A surface that mixes exposed hydrophobic side chains with arginines and free backbone groups poses a double problem: a binder has to cover the nonpolar parts while offering partners to the polar groups it shields from water. The target here, a bacterial phage ABA sandwich domain-containing protein (possibly a single domain of it), presented such a surface.

Target sequence: MKIQATRKQYIPTWVNADILEELWKVNHSFYVESWVGEPRIGWFAYDIPDVRTGFHTADMYLKEIDGKLTVGFINGRHRTRWLLSKSLNFLPVGLEDSHFEKACEIGLAVARVLGHEEIEL

Starting minibinder, 71 residues: QLSPEEKRIIAETIYAYAIFRRGGTKNAIRALDILDELLKIATSPLAKGFIKLVLEIIDDDDFLGNENDDQ

Computed backbone of the complex, before any changes:
Amino acid sequence: MKIQATRKQYIPTWVNADILEELWKVNHSFYVESWVGEPRIGWFAYDIPDVRTGFHTADMYLKEIDGKLTVGFINGRHRTRWLLSKSLNFLPVGLEDSHFEKACEIGLAVARVLGHEEIEL
Amino acid sequence: QLSPEEKRIIAETIYAYAIFRRGGTKNAIRALDILDELLKIATSPLAKGFIKLVLEIIDDDDFLGNENDDQ
């Protein structure tokens, strides 16, 4: 399925799942440990009836808590946890555009999602 | 019914959600910061549960095709 931004300032980015997990844990108040149940209909696009043709990425940004790097989410914490449950080494997350270079430096971001790239979910 | 503290926290949670609904990254982050602070001070399960419910509503909010460009 296609990978689609939710907010225009949050560019779809391939992120390292293990590094995302370790950074996210620092943000204790907003850390989602698990997702149970079916993914929600609103996480997908349906250009063909009853077919998930696209996935709407979360909106993630870098932040610090007590001098430690972590991540925050405008939205999409649950869909991100759902992706993490799928044994993916890399997952698509919408990343605040101005944070891309820093995210690459710390190994969180690998590359931007290219317009032709898809994911099977 | 609700304690005075529960009433206050519920009202402040609704206010934070209203800030989030204004749109834009600055309003969204401000709203999330308010909700985080309320989680730290809330003591009753009812107050905590309401804050967490609003956080869940925010997390599924893909209606932000209405997001303004705060530039």

All structures were predicted, and every effect described rests on a computed assessment of the interface rather than on a measurement.

At the start, the binder's second helix lay across target Phe30, Tyr61 and Ile74, while the end of its third helix and the following loop faced target Arg40 and the stretch from Asn75 to Arg79. Each trial mutated the parent, meaning the best design so far, and was compared with it.

Trial 1 changed binder Glu56 to Asp and Ile58 to Met. Glu56 had only grazed target His78, and Ile58 target Ile74 and Asn75. Predicted binding was greatly improved, and this design became the parent. Asp56 formed a salt bridge with target Arg40 and hydrogen-bonded and packed against His78, while Met58 stayed peripheral and binder Asp61 lost its backbone hydrogen bond to Asn75. The shorter acid probably placed its charge better, although neither mutation was tested alone.

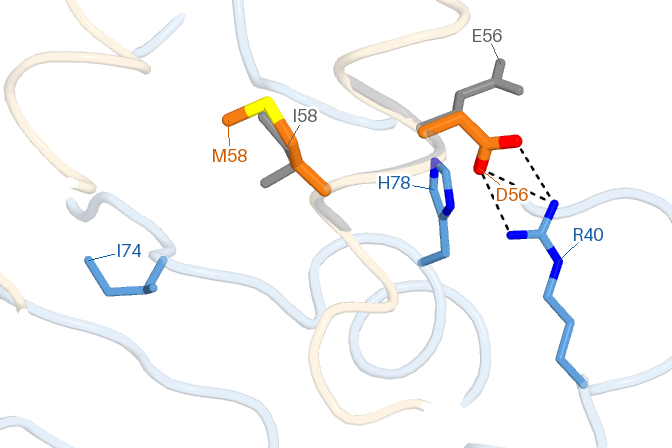
Binder Glu56 to Asp and Ile58 to Met, with old side chains in gray, new ones in orange, and target Arg40, Ile74 and His78 in blue. These views use one predicted model apiece and draw its polar contacts as dashes; the text counts only contacts that most of the models share.

Trial 2 changed binder Met58 to Asp, Asp61 to Arg and Asp70 to Glu. Met58 had brushed target Ile74 and Asn75, Asp61 had brushed Arg7 and Asn75, and Asp70 had no consistent partner. The set was computed to be strongly unfavorable. No reliable complex emerged, so repulsion between the new arginine and this basic surface is only one possible cause.

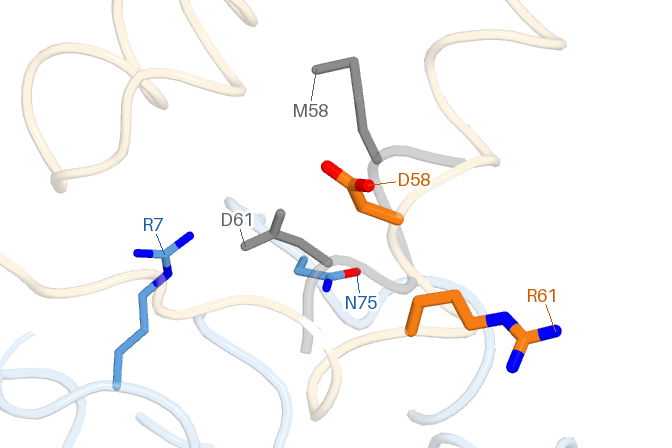
Binder Met58 to Asp and Asp61 to Arg, near target Arg7 and Asn75.

In trial 3, the binder mutations were Leu39 to His and Asp59 to Glu. Leu39 had scarcely reached target Ser29, whereas Asp59 had hydrogen-bonded to the backbone of target Gly76, Arg77 and His78 and paired with the charge of Arg77. Predicted binding was sharply reduced. His39 hydrogen-bonded to Ser29 and Glu59 kept the salt bridge, but its hydrogen bonding to His78 was gone, the binder shifted, and binder Thr25 lost its bonds to target Gln9 and Tyr10. Glutamate may have been too long for this niche, though His39 could share the blame.

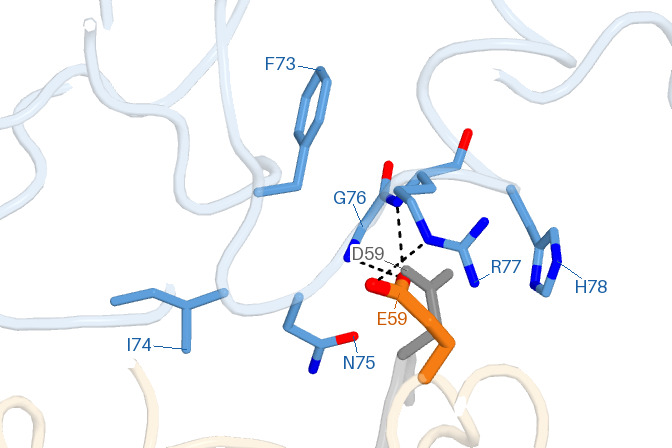
Binder Asp59 to Glu, beside the target stretch from Phe73 to His78.

Trial 4 changed binder Ile29 to Ala, where the isoleucine had rested against target Tyr61 and Ile74. The variant was a much poorer predicted binder. Alanine kept only a glancing contact with Ile74, suggesting that this hydrophobic patch needs a larger side chain to cover it.

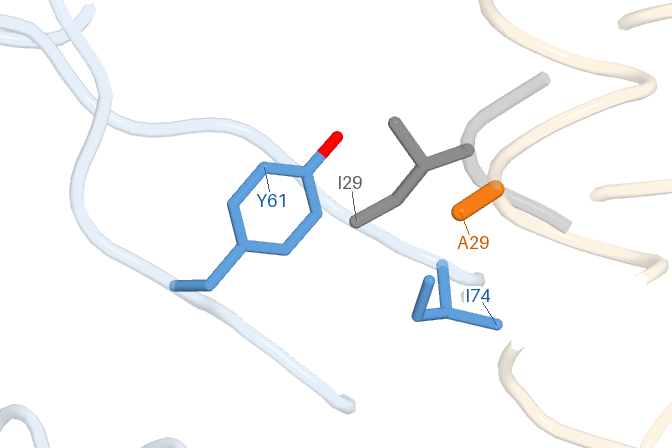
Binder Ile29 to Ala, with target Tyr61 and Ile74.

Trial 5 combined binder Met58 to Asp, Asp60 to Glu and Asp61 to Asn. Asp60 had made a salt bridge with target Arg40 and a hydrogen bond to Trp43, while the others had lain loosely near target Asn75. The combination was predicted to impair binding severely. The binder could not be placed with confidence, leaving the cause unresolved.

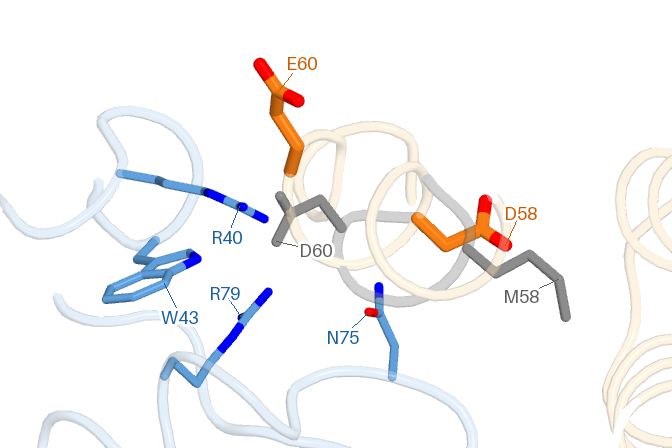
Binder Asp60 to Glu and Met58 to Asp, with target Arg40, Trp43, Asn75 and Arg79.

Trial 6 changed binder Asp56 to Ser, Asp59 to Asn and Asp60 to Asn. Asp56 and Asp60 had paired with target Arg40, and Asp59 with Arg77. Predicted binding was greatly reduced, and no dependable arrangement was found. The replacements can hydrogen-bond but carry no charge, so the arginines probably needed acidic partners.

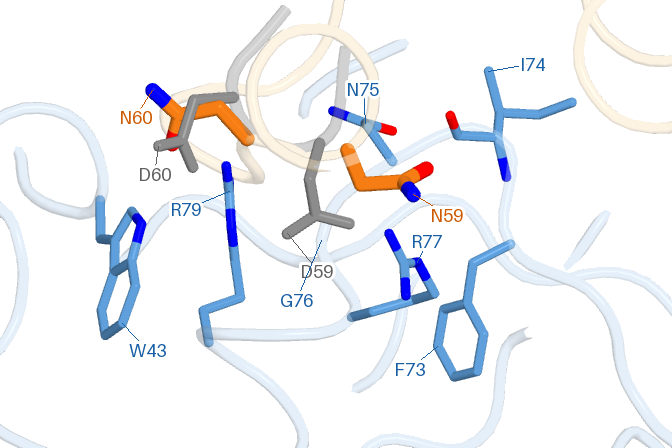
Binder Asp59 to Asn and Asp60 to Asn, overlaid on the parent's pose, with target Trp43, Gly76, Arg77 and Arg79.

Trial 7 made the binder mutation Asp60 to Asn alone, at the residue that had linked target Arg40 and Trp43. It was computed to be highly unfavorable. Asn60 still touched and hydrogen-bonded to Arg40, but the salt bridge and the Trp43 bond disappeared, as did the bond from binder Thr25 to target Tyr10. Since Asn and Asp are nearly the same size, the charged carboxylate was probably what mattered.

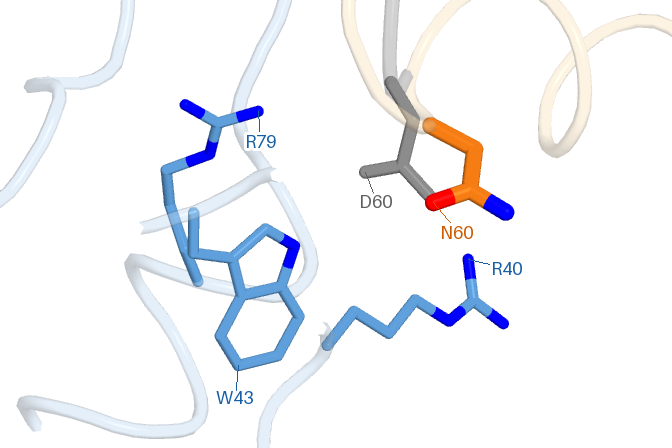
Binder Asp60 to Asn, with target Arg40, Trp43 and Arg79.

Trial 8 changed binder Met58 to His, at a position in faint contact with target Ile74 and Asn75. The mutation was predicted to diminish binding. Histidine made equally faint contact, while binder Thr25 lost its hydrogen bond to target Tyr10. The local contacts did not explain the result.

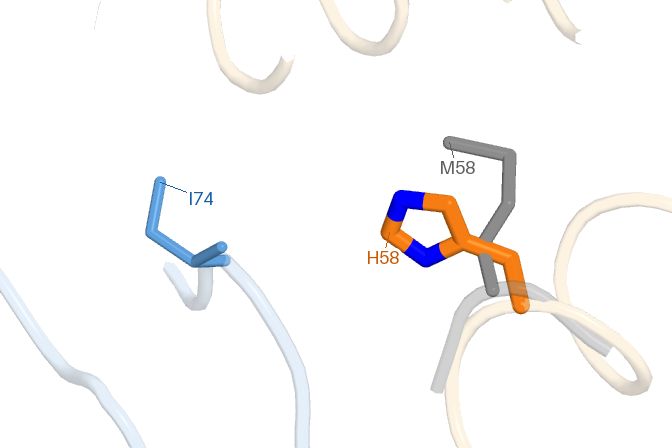
Binder Met58 to His, near target Ile74.

Trial 9 brought together binder Leu32 to Gln, Asp59 to His and Asp60 to Gln. Leu32 had leaned on target Phe30, and the aspartates had paired with target Arg77 and Arg40. This was a far poorer predicted binder, with no trustworthy pose. Lost charge pairing and a polar group facing Phe30 could each have contributed.

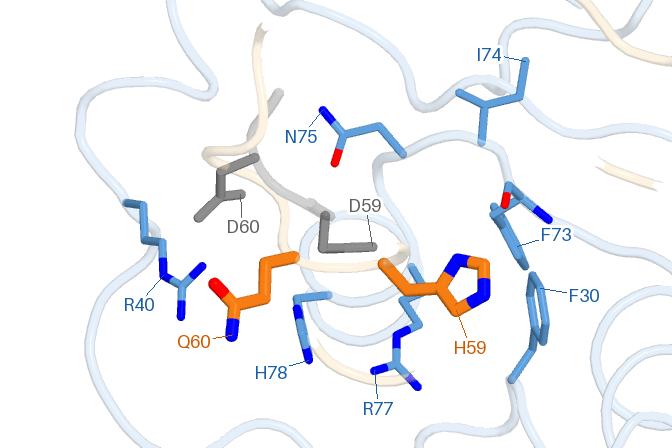
Binder Asp59 to His and Asp60 to Gln, with target Phe30, Arg40, Arg77 and His78.

Trial 10 changed binder Leu39 to Met and Asp60 to Asn. Leu39 had skimmed target Ser29, and Asp60 had engaged Arg40 and Trp43. Predicted binding was greatly reduced, and the geometry was too uncertain to interpret. Asn60 had been costly alone, and methionine evidently did not compensate.

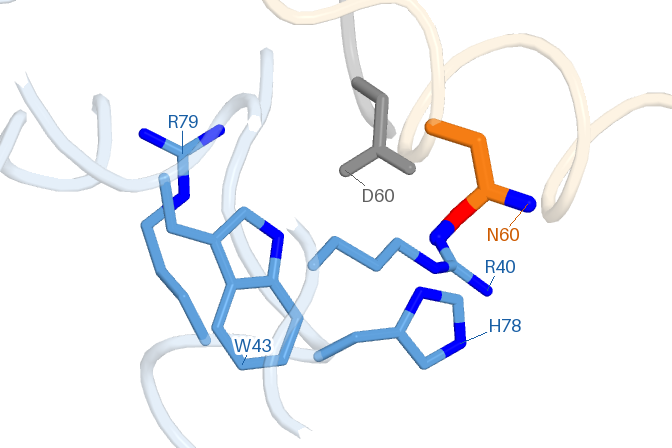
Binder Asp60 to Asn, with target Arg40, Trp43, His78 and Arg79.

Trial 11 changed binder Met58 to Phe, on the fringe of target Ile74 and Asn75. The mutation was computed to be unfavorable. The ring gained no contact, and binder Thr25 lost its hydrogen bonds to target Gln9 and Tyr10. As with histidine, a rigid ring may have indirectly disturbed how the binder sat.

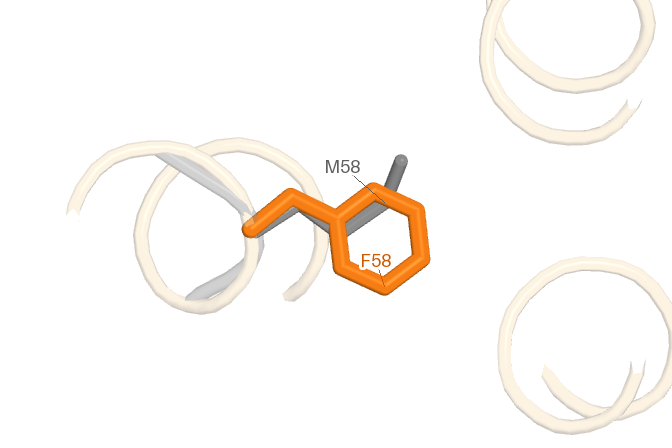
Binder Met58 to Phe, with no target residue near enough to be drawn.

In trial 12, the binder mutations were Thr25 to Ile and Asp56 to Glu. Thr25 had hydrogen-bonded to target Gln9 and Tyr10, and Asp56 had engaged Arg40 and His78. The pair was predicted to impair binding greatly, and gave no reliable complex. Isoleucine lacks a hydroxyl and glutamate had made little contact in the starting design, so either could have been responsible.

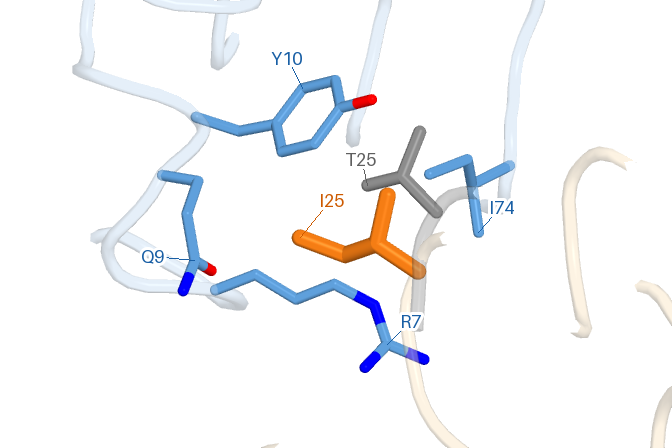
Binder Thr25 to Ile, with target Arg7, Gln9, Tyr10 and Ile74.

Trial 13 changed binder Thr25 to Asn, again replacing the partner of target Gln9 and Tyr10. The mutation was predicted to boost binding and was carried into the new parent. Asn25 gave up the Gln9 hydrogen bond but kept the one to Tyr10 and now packed against that residue. The flat amide probably suited tyrosine by offering both polarity and contact surface.

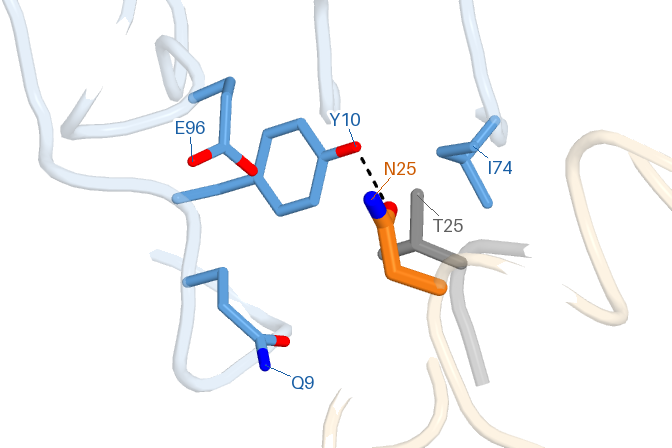
Binder Thr25 to Asn, with target Gln9, Tyr10, Ile74 and Glu96.

Trial 14 changed binder Phe20 to Tyr, Ile29 to His and Leu55 to Val. Phe20 had grazed target Ile74, Ile29 had covered Tyr61 and Ile74, and Leu55 had lain against Phe30. Predicted binding was reduced. Tyr20 hydrogen-bonded to target Arg7, His29 kept the packing and added bonds to target Tyr10 and Glu96, and Val55 still met Phe30. Binder Asp56 traded target Arg40 for Arg77 and lost its His78 hydrogen bond. These mixed changes identified no single cause.

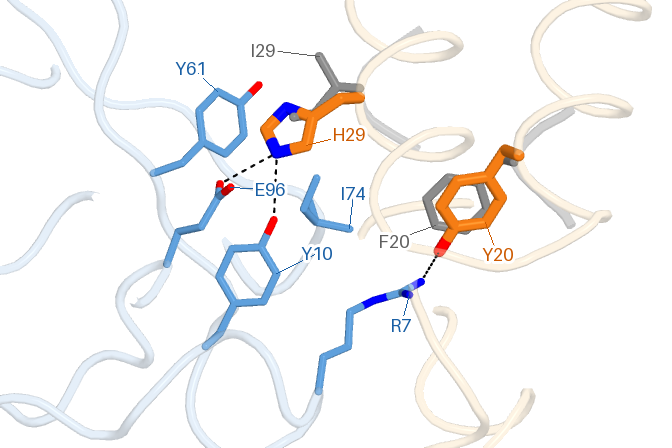
Binder Ile29 to His and Phe20 to Tyr, with target Arg7, Tyr10, Tyr61, Ile74 and Glu96.

Trial 15 combined binder Ile29 to His and Leu55 to Val with Asp62 to Pro. Ile29 and Leu55 had packed as just described, while Asp62 had touched target Thr6, hydrogen-bonded to Asn75 and paired with Arg79. The variant was a better predicted binder and became the parent. His29 and Val55 repeated their contacts from trial 14, and Pro62 nestled against target Thr6, Gly42, His56 and Arg79, with a backbone hydrogen bond to Thr6. Binder Asn25 gained a bond to target Glu96, though binder Asp56 lost its salt bridge to Arg40 and Asp60 its bond to Trp43. Proline may have helped by packing and stiffening the loop, Tyr20 may have hurt in trial 14, or both.

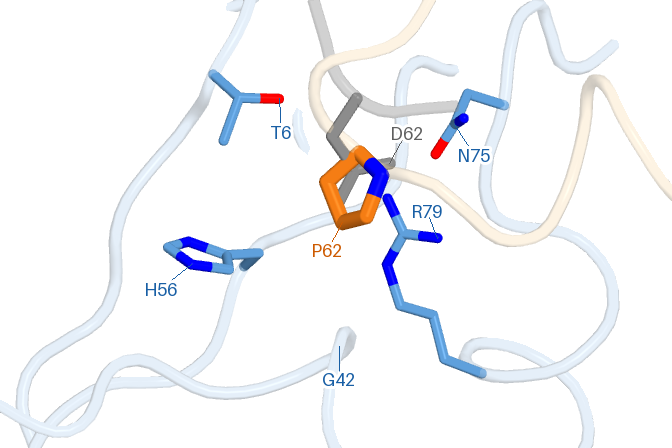
Binder Asp62 to Pro, with target Thr6, Gly42, His56, Asn75 and Arg79.

Trial 16 changed binder Phe20 to Trp, where the phenylalanine now packed against target Ile74. The mutation was predicted to diminish binding sharply. Tryptophan kept that contact, but binder Asn25 lost its bond to target Glu96, and the backbone of binder Met58 and Asp59 let go of target Asn75, although Asp59 regained contact with His78. The larger ring possibly nudged the binder out of register.

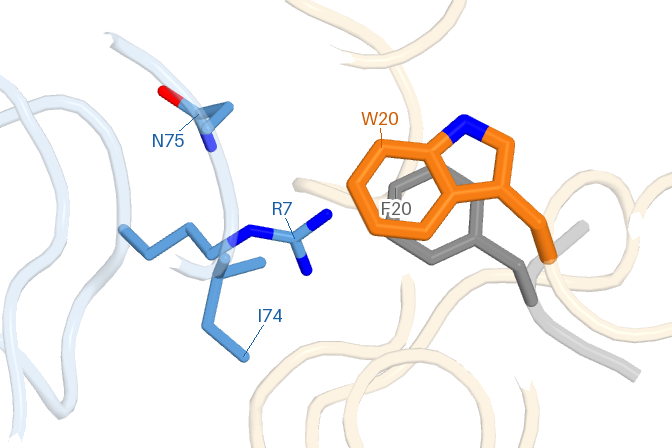
Binder Phe20 to Trp, with target Arg7, Ile74 and Asn75.

Trial 17 changed binder Phe20 to Leu and Asp36 to Val. Phe20 had rested on target Ile74, while Asp36 had touched Phe30, hydrogen-bonded to Ser29 and paired with Lys63. The mutations were computed to be unfavorable. Leu20 made no lasting contact, Val36 kept only Phe30, and backbone bonds to target Asn75 were lost. Shorter reach at one position and missing charge at the other were both plausible causes.

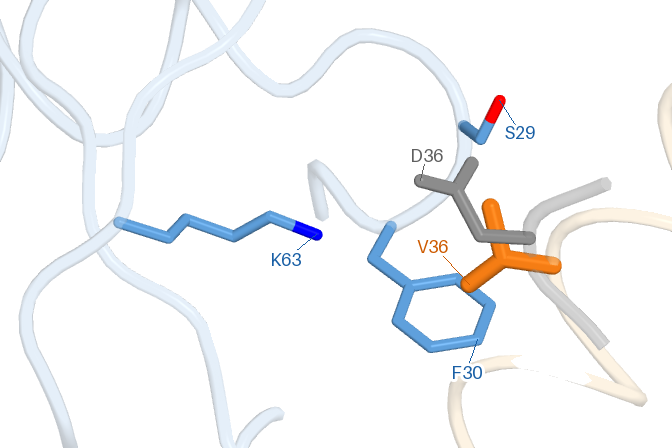
Binder Asp36 to Val, with target Ser29, Phe30 and Lys63.

The best design overall came from trial 15 and was a far better predicted binder than the start. It carried Thr25 to Asn, Ile29 to His, Leu55 to Val, Glu56 to Asp, Ile58 to Met and Asp62 to Pro.

Final sequence: QLSPEEKRIIAETIYAYAIFRRGGNKNAHRALDILDELLKIATSPLAKGFIKLVVDIMDDDPFLGNENDDQ

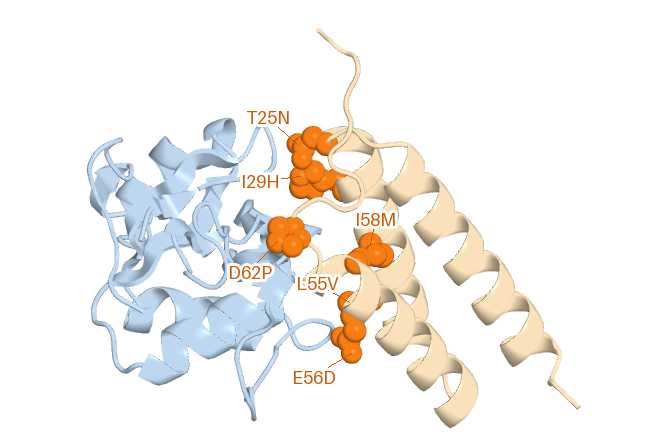
The final complex, with the target in pale blue, the binder in pale orange and side chains that differ from the start as orange spheres.

The predictions favored aspartates at binder positions 56, 59 and 60, facing target Arg40, Arg77, His78 and the backbone around Gly76, with the cleanest evidence at 60. They also favored covering target Tyr61 and Ile74 with a substantial side chain at 29, either Ile or His, supported by binder Phe20 on Ile74 and by Leu32 and Val55 on target Phe30. At the edges, they preferred Asn at 25 against target Tyr10 and Met over rings at 58. Binder Asp36 near target Lys63 and Pro62 in the loop belonged to the best design, but neither was tested alone.

The changes to avoid, by these predictions, were neutralizing Asp60, shrinking position 29 to Ala and enlarging position 20 to Trp. Every combination that lengthened one of the clustered aspartates or put an acid at 58 also fared poorly.